The target is the putative HTH-type transcriptional regulator YbaQ from Acetobacteraceae, possibly a single domain of it.

Target sequence: MPRDRHRCPTHPGELLRLDVIPAGFKETSEIAQAPGISCPHLHEILATRKPITPELAERLGQLLGNGPDLWIRMQAAHDDWQAAHPGIP

Starting nanobody, numbered sequentially along the chain: QVQLVESGGGLVQAGGSLRLSCAASGFTSDDYFLYWYRQAPGKEREWVAAIVMSSGKTEYADSVKGRFTISRDNAKNTVYLQMNSLKPEDTAVYYCYVLSEDRYWGQGTQVTVSA

Structure prediction before any mutation:
Amino acid sequence: MPRDRHRCPTHPGELLRLDVIPAGFKETSEIAQAPGISCPHLHEILATRKPITPELAERLGQLLGNGPDLWIRMQAAHDDWQAAHPGIP
Amino acid sequence: QVQLVESGGGLVQAGGSLRLSCAASGFTSDDYFLYWYRQAPGKEREWVAAIVMSSGKTEYADSVKGRFTISRDNAKNTVYLQMNSLKPEDTAVYYCYVLSEDRYWGQGTQVTVSA
């Protein structure tokens, strides 16, 4: 069966927390070493409480080798859904 | 539309080899991640290996390092999992999983390793 396409798009912080970091591509400490990123700020992103900024998207794309565009598109899709569904956390 | 087609599963004796394939289509770019997961009867699904499609960067679970190799065909959207020195504990349904704007799972392919 296809996946439910009507659910909220994945927050890119959730992707990092559940898929990227556990697979060993990068540790949270390695990501937090990037200029302009603090460990507490990164934890807020992993908890989906704060957005991935354009600066972090560039850094993640560089570190992981996939470029910034996926991160930017995921955050935008999540934000667009939230704007269309006010009152849903 | 995104489609994942897995193949290559089967029955093999311990010490043998199999090569799994995952053909991924419907993606507009190569900035996605492709994972192999497996699930044995009565156990939770576990990560096996992953590749960043744009860079070719790979990672492996400790339980399969040195025995399994993930690779890609640059001319195709196809990823392979070469499984060597197979053990009975490698018996599982193996899933292709793609991470892009959303999460996509294949249907799974059975690998059975007999003693």

Every structure and binding effect described here is a computed prediction, and none has been measured.

## Variant 1: F33R and D102N

We begin with two mutations in the binder. F33R replaces a CDR1 ring that nestles among the target's Val20, Phe25, Leu64, Asn66, Leu70 and Trp71. D102N, in CDR3, neutralizes an aspartate paired with target Arg7.

The calculation disfavors the pair, so the starting design remains the running best. No reliable binding arrangement emerges. Putting a charge into a greasy pocket is plausibly costly, but we cannot separate that from the change at 102.

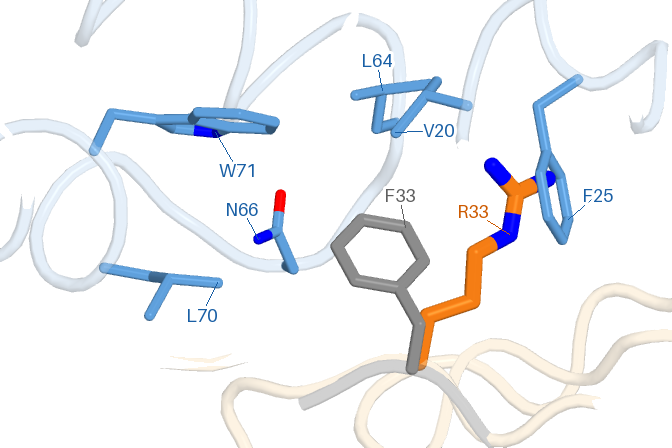
F33R laid onto the earlier design's pose, with the old side chain in gray, the new one in orange, and target residues including Val20, Phe25 and Leu70 in blue. Here and below, any dashes link polar atoms that lie close in one sampled model; the discussion ignores those that don't recur across predictions.

## Variant 2: D31N and S100T

Binder Asp31, in CDR1, hydrogen-bonds with target Asn66 and Leu70 and forms a salt bridge with Arg73. Ser100, in CDR3, only grazes target Leu15, Leu70 and Met74. We make D31N and S100T.

Predicted affinity holds about level, and neither is kept. Asn31 gives up the salt bridge but still bonds to target Asn66, while the backbone of Thr100 bonds to target Thr10. Gains and losses may simply cancel.

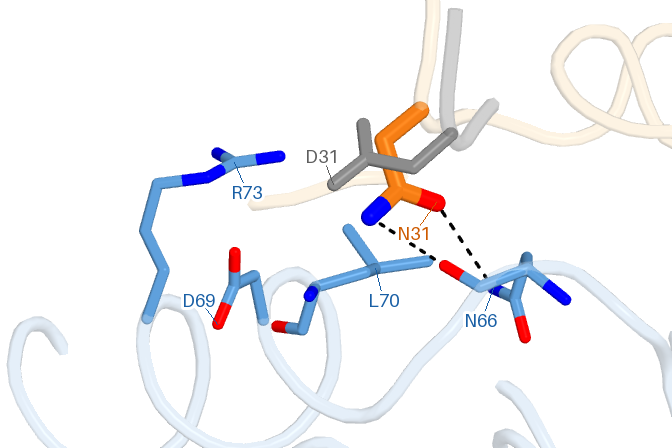
D31N with target Asn66, Asp69, Leu70 and Arg73.

## Variant 3: V52N and L99I

Next come V52N, at a CDR2 valine resting against target Phe25 and Asn66, and L99I, at a CDR3 leucine against target Leu15 and Asp19.

The modelled interface improves, and this becomes the running best. Asn52 keeps the Phe25 contact and adds hydrogen bonds to target Asn66 and the Leu64 backbone. Ile99 touches the same partners as leucine did. An amide satisfying the pocket's polar rim is an attractive explanation, though this variant alone cannot assign the credit.

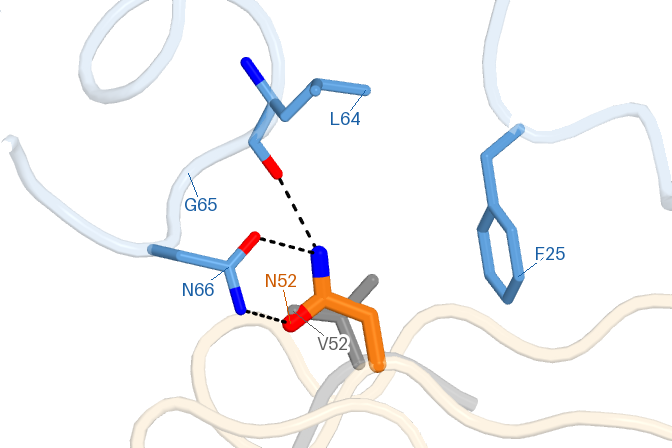
V52N with target Phe25, Leu64, Gly65 and Asn66.

## Variant 4: S100P

In the running best, binder Ser100 hydrogen-bonds to target Arg73. S100P removes its hydroxyl and constrains the CDR3 backbone.

The calculation has no real preference, so serine stays. Pro100 bonds to Arg73 through its backbone, and binder Ser29 reaches that arginine too. The hydroxyl at 100 appears replaceable.

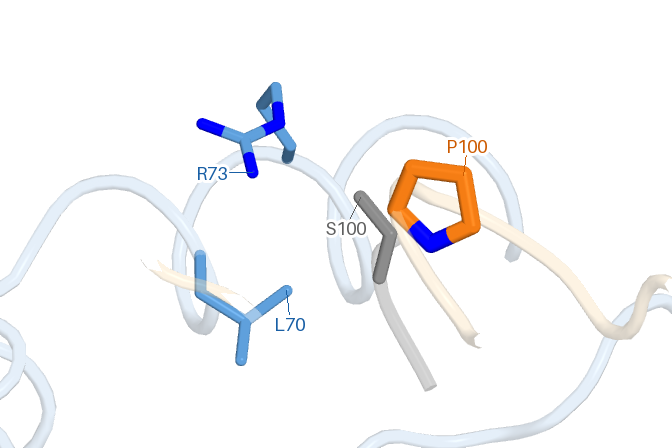
S100P with target Leu70 and Arg73.

## Variant 5: A50S and Y97F

Here we add one hydroxyl and remove another. A50S alters a CDR2 alanine lying against target Phe25, and Y97F alters a CDR3 tyrosine hydrogen-bonded to target Asp19.

By the model, this variant is less likely to bind, and we drop it. Both new residues still touch their partners, but Phe97 cannot make the hydrogen bond, and binder Lys57 loses contact with Phe25. The cost could come from the missing bond or from placing polar Ser50 against an aromatic face.

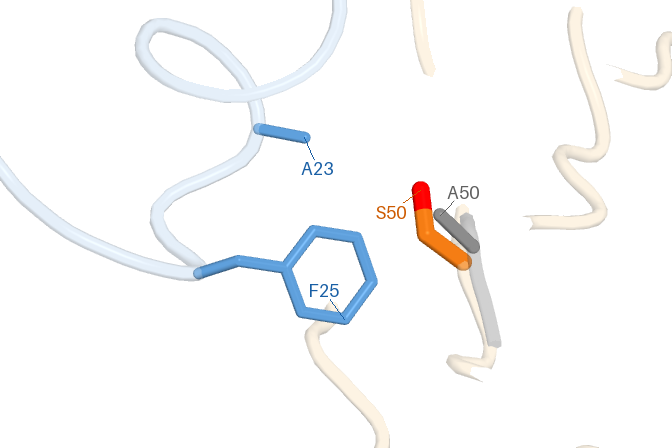
A50S with target Ala23 and Phe25.

## Variant 6: D102F

Binder Asp102 now touches target Arg3 and Pro9, pairs with Arg7 and bonds to the Thr10 backbone. D102F exchanges its charge for an aromatic ring.

Predicted affinity rises, and we carry Phe102 forward. The ring lies along target Arg7, Cys8 and Pro9. Next door, binder Glu101 gains a backbone-to-backbone bond with target Thr10 and recovers a salt bridge with Arg73. Covering this loop is probably worth more than the old ion pair, since water competes strongly for exposed charges.

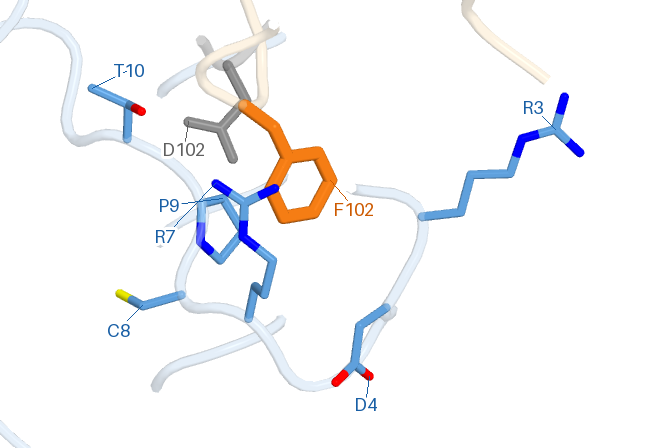
D102F with the target stretch that includes Arg7, Cys8, Pro9 and Thr10.

## Variant 7: F33I and S54F

F33I puts a branched aliphatic group where the binder's ring meets target Val20, Phe25, Asn66 and Leu70. S54F enlarges a CDR2 serine that touches target Asn66.

The pair is strongly disfavored by the calculation and is set aside. The model finds no dependable way to seat the binder. Isoleucine may underfill the pocket, or Phe54 may crowd its rim.

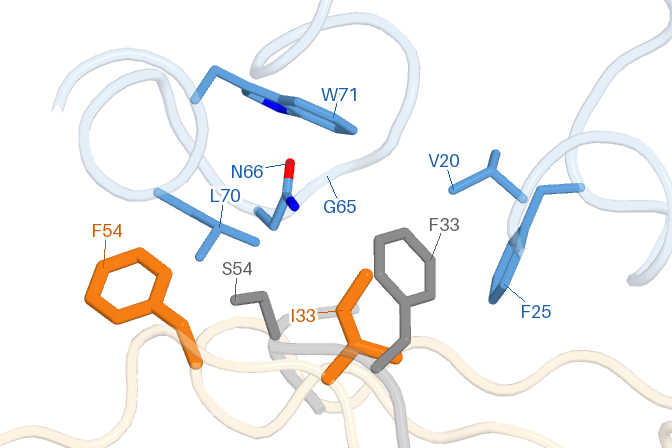
F33I and S54F with target residues including Val20, Phe25, Asn66 and Leu70.

## Variant 8: N52V and I99L

N52V and I99L restore two starting residues while Phe102 remains. Binder Asn52 has been touching target Phe25 and bonding to Leu64 and Asn66, while Ile99 contacts target Thr10, Leu15 and Asp19.

Predicted affinity falls steeply, so the running best stands. Val52 retains only the Phe25 contact, Leu99 loses Thr10, and binder Phe33 parts from target Phe25. At least one of the two earlier mutations evidently matters in this background too.

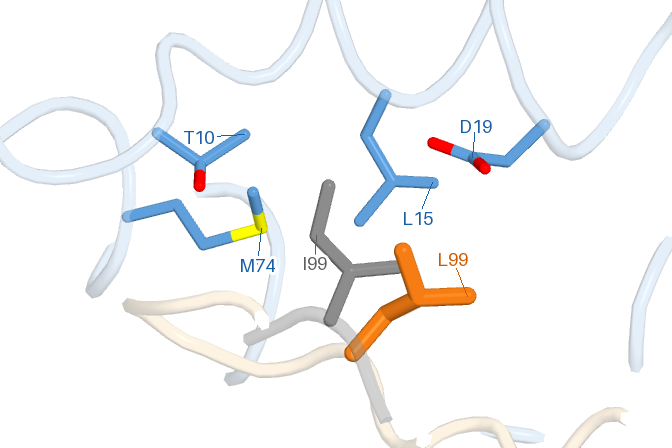
I99L with target Thr10, Leu15, Asp19 and Met74.

## Variant 9: I99D and R103P

We stay in CDR3. I99D places an acid where isoleucine meets target Thr10, Leu15 and Asp19. R103P replaces an arginine that forms salt bridges with target Glu14 and Asp19.

The modelled interface deteriorates severely, and both are discarded. With no trustworthy complex to inspect, we can only reason from chemistry: the pair removes a positive charge and adds a negative one beside an acidic patch. Proline may also distort the loop.

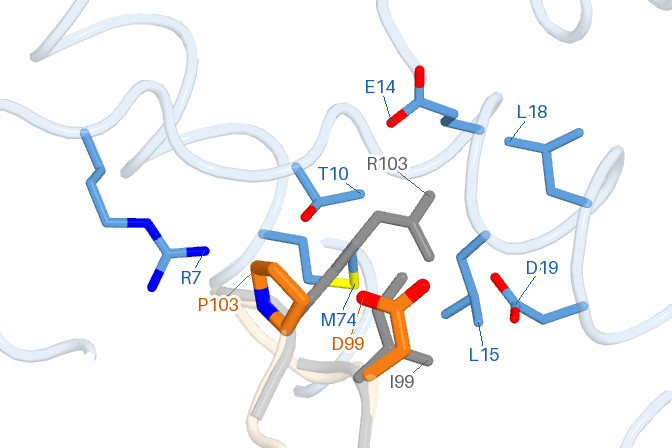
I99D and R103P laid onto the earlier design's pose, with target residues including Glu14, Leu15 and Asp19.

## Variant 10: N52T and R103H

N52T shortens the binder's amide beside target Phe25, Leu64 and Asn66. R103H puts a mostly neutral ring in place of the arginine bridging target Glu14 and Asp19.

The model rates this variant much less likely to bind, and it is not retained. Thr52 only skims its neighbors and loses both hydrogen bonds. His103 bonds to target Thr10 but makes neither salt bridge. Two polar anchors disappear together, and either loss could be responsible.

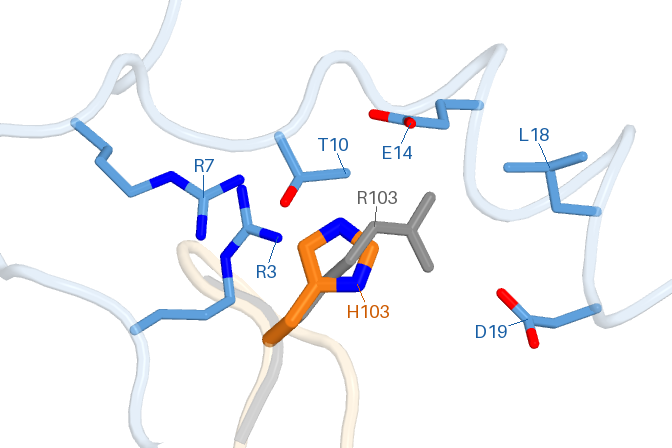
R103H with target residues including Thr10, Glu14 and Asp19.

## Variant 11: K57N

Binder Lys57, in CDR2, leans on target Phe25. K57N makes it shorter and uncharged.

Predicted affinity is essentially unchanged, and we keep lysine. Asn57 maintains the same contact, suggesting that this position needs neither the charge nor the full length.

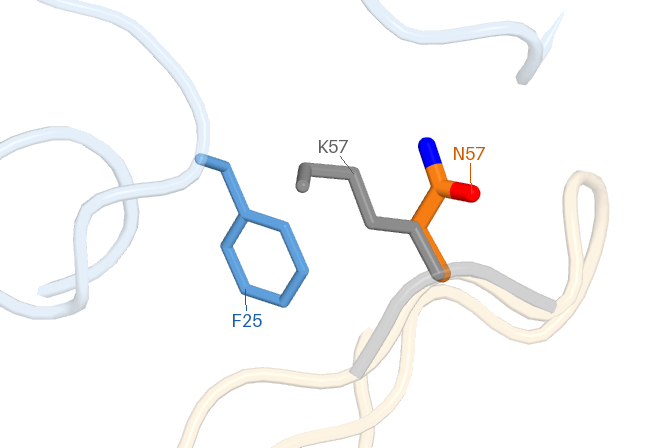
K57N with target Phe25.

## Variant 12: D31V and F102I

Now we introduce two branched hydrophobic residues. D31V replaces the binder's link to target Asn66, Leu70 and Arg73, and F102I replaces the ring along target Arg7, Cys8 and Pro9.

The calculation disfavors this heavily, leaving the running best as it is. Neither new residue holds a stable contact, and binder Glu101 loses its backbone bond to target Thr10. Valine lacks the polar groups used at 31, and isoleucine lacks a broad, flat face, so both may contribute.

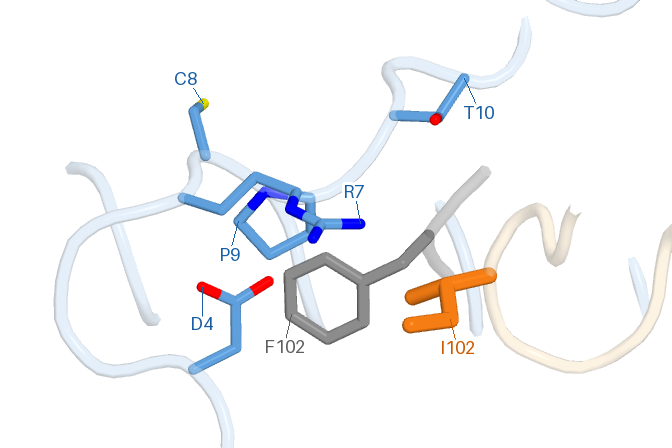
F102I with target Asp4, Arg7, Cys8, Pro9 and Thr10.

## Variant 13: N52K

N52K changes binder position 52 alone, putting a long, charged chain where asparagine touches target Phe25 and bonds to Leu64 and Asn66.

Predicted affinity drops sharply, and asparagine stays. Lys52 still touches Phe25 and bonds to the Leu64 backbone, but the bond to Asn66 is gone. Much of the contact pattern survives, so the penalty may also reflect bulk and charge beside a hydrophobic pocket.

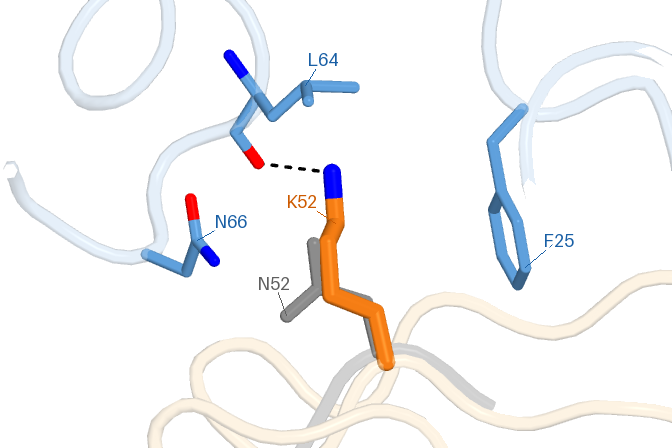
N52K with target Phe25, Leu64 and Asn66.

## Variant 14: I99L

We return to I99L, this time by itself, at the binder residue contacting target Thr10, Leu15 and Asp19.

The modelled interface is about as good as before, and Ile99 is retained. Leu99 keeps Thr10 and Leu15 and trades Asp19 for target Met74, so either isomer seems to fit. That points to N52V as the main cost in variant 8, and suggests that V52N drove the gain in variant 3.

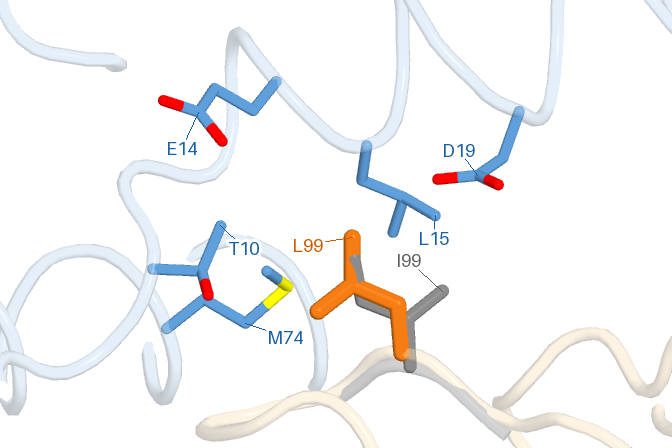
I99L with target residues including Thr10, Leu15, Asp19 and Met74.

## Variant 15: Y97G and E101W

Y97G removes a binder side chain that now only brushes target Asp19. E101W replaces a glutamate that touches target Ala77, pairs with Arg73 and shares a backbone bond with Thr10.

By the model, binding becomes far less likely, and we keep neither. No credible docked arrangement appears. Tryptophan sacrifices the salt bridge and may not fit, while glycine could loosen the base of CDR3.

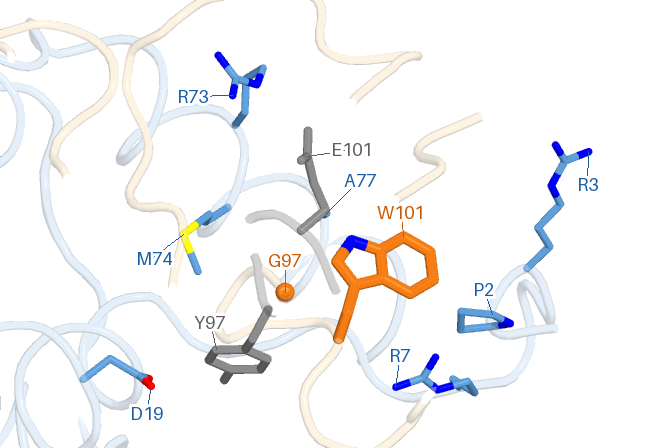
E101W and Y97G laid onto the earlier design's pose, with target residues including Asp19, Arg73 and Ala77.

## Variant 16: Y97N and F102E

Y97N shrinks the same tyrosine near target Asp19. F102E puts an acid where the binder's ring covers target Arg7, Cys8 and Pro9.

The modelled interface deteriorates, so the running best is unchanged. Asn97 makes no lasting contact, and Glu102 merely grazes target Thr10 without pairing with Arg7. Losing the ring's coverage is a likely cause, although Y97N may share the cost.

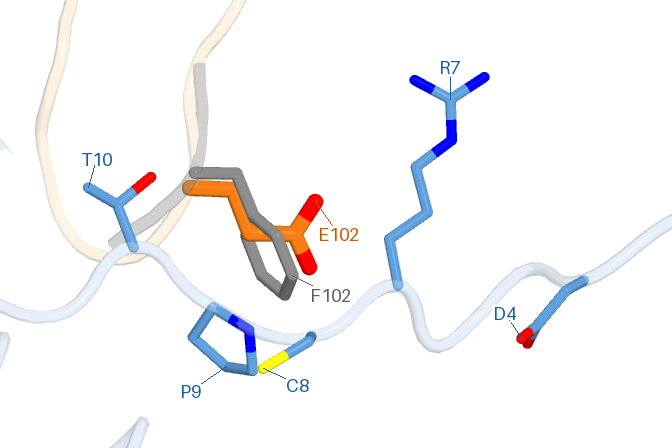
F102E with target Asp4, Arg7, Cys8, Pro9 and Thr10.

## Variant 17: T28W and Y97H

T28W enlarges a CDR1 threonine at the fringe of target Arg73. Y97H gives the binder a smaller ring where tyrosine lightly meets target Asp19.

This pair is favored by the calculation and becomes the running best. Yet Trp28 hardly reaches Arg73, and His97 has no persistent partner. Elsewhere, binder Phe33 gains target Leu15 and binder Tyr35 gains target Ala23, but both contacts also appeared in variant 16. The contacts do not explain this result.

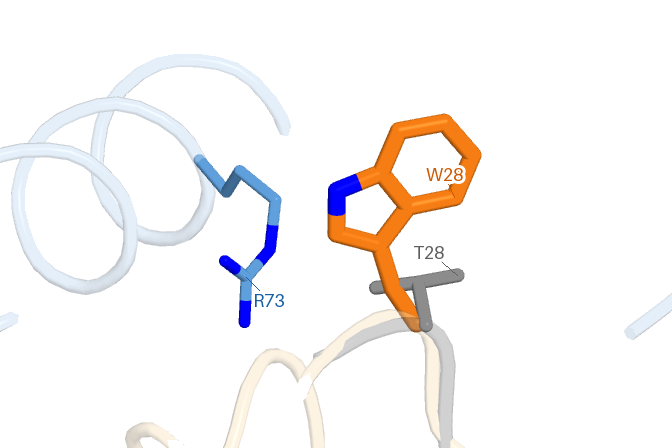
T28W with target Arg73.

## Variant 18: S55I

Binder Ser55, in CDR2, sits loosely near target Leu64 and Gly65. S55I makes it larger and hydrophobic.

Predicted affinity hardly moves, so serine stays. Ile55 rests against Gly65, but this small contact at the edge seems to add little.

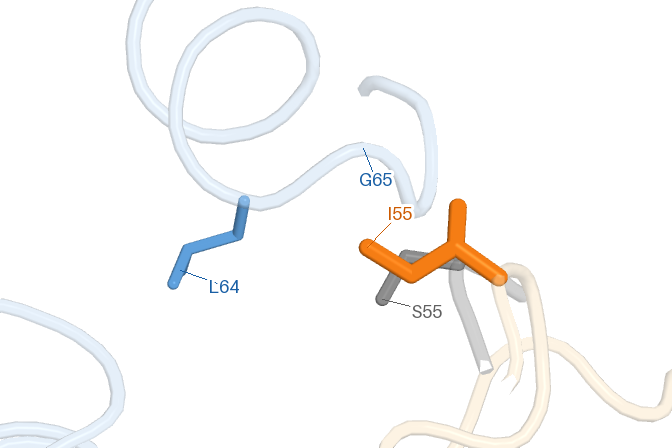
S55I with target Leu64 and Gly65.

## What this target wants

The best design overall is variant 17, carrying T28W, V52N, Y97H, L99I and D102F. It is strongly favored over the start by the calculation, and its interface is predicted with confidence.

Final sequence: QVQLVESGGGLVQAGGSLRLSCAASGFWSDDYFLYWYRQAPGKEREWVAAINMSSGKTEYADSVKGRFTISRDNAKNTVYLQMNSLKPEDTAVYYCHVISEFRYWGQGTQVTVSA

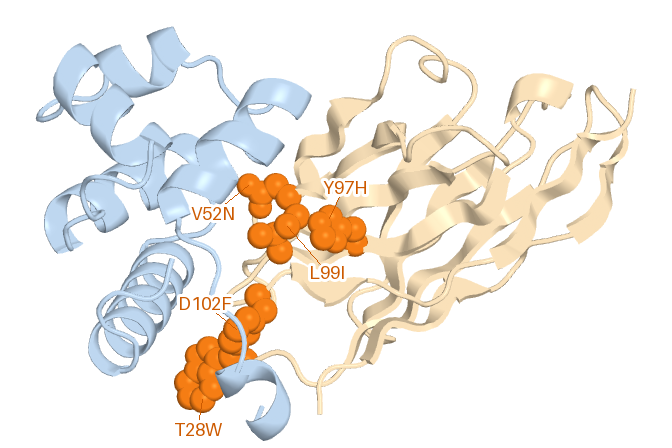
The final complex, with the target in pale blue, the binder in pale orange and side chains that differ from the start as orange spheres.

The predictions favor two aromatic anchors on the binder. Phe33 fills the pocket of target Leu15, Val20, Phe25, Leu70 and Trp71, although it was never changed alone. Phe102 covers target Asp4, Arg7, Cys8 and Pro9, and a single mutation supports its advantage over aspartate.

At the pocket's rim, they favor a compact, neutral amide at binder position 52, which in the final model touches target Phe25 and bonds to the Leu64 backbone. Position 99 takes isoleucine or leucine against target Leu15. Binder Tyr35 bonds to the backbone of target Asp19 and Val20, though it went untested.

Around these, the favored designs keep complementary charges: binder Arg103 facing target Glu14 and Asp19, and binder Asp31 and Glu101 facing target Arg73. Asparagine at 31 is tolerated alongside S100T. Binder positions 55, 57 and 100 accept the substitutions tried, while the benefit of the Trp28 and His97 pair remains unexplained.

The predictions argue against lysine or valine at 52 and an acid at 102. On the weaker evidence of paired mutations, they also discourage replacing Phe33, putting an acid at 99, removing the charge at 101 or 103, and using branched hydrophobic residues at 31 or 102.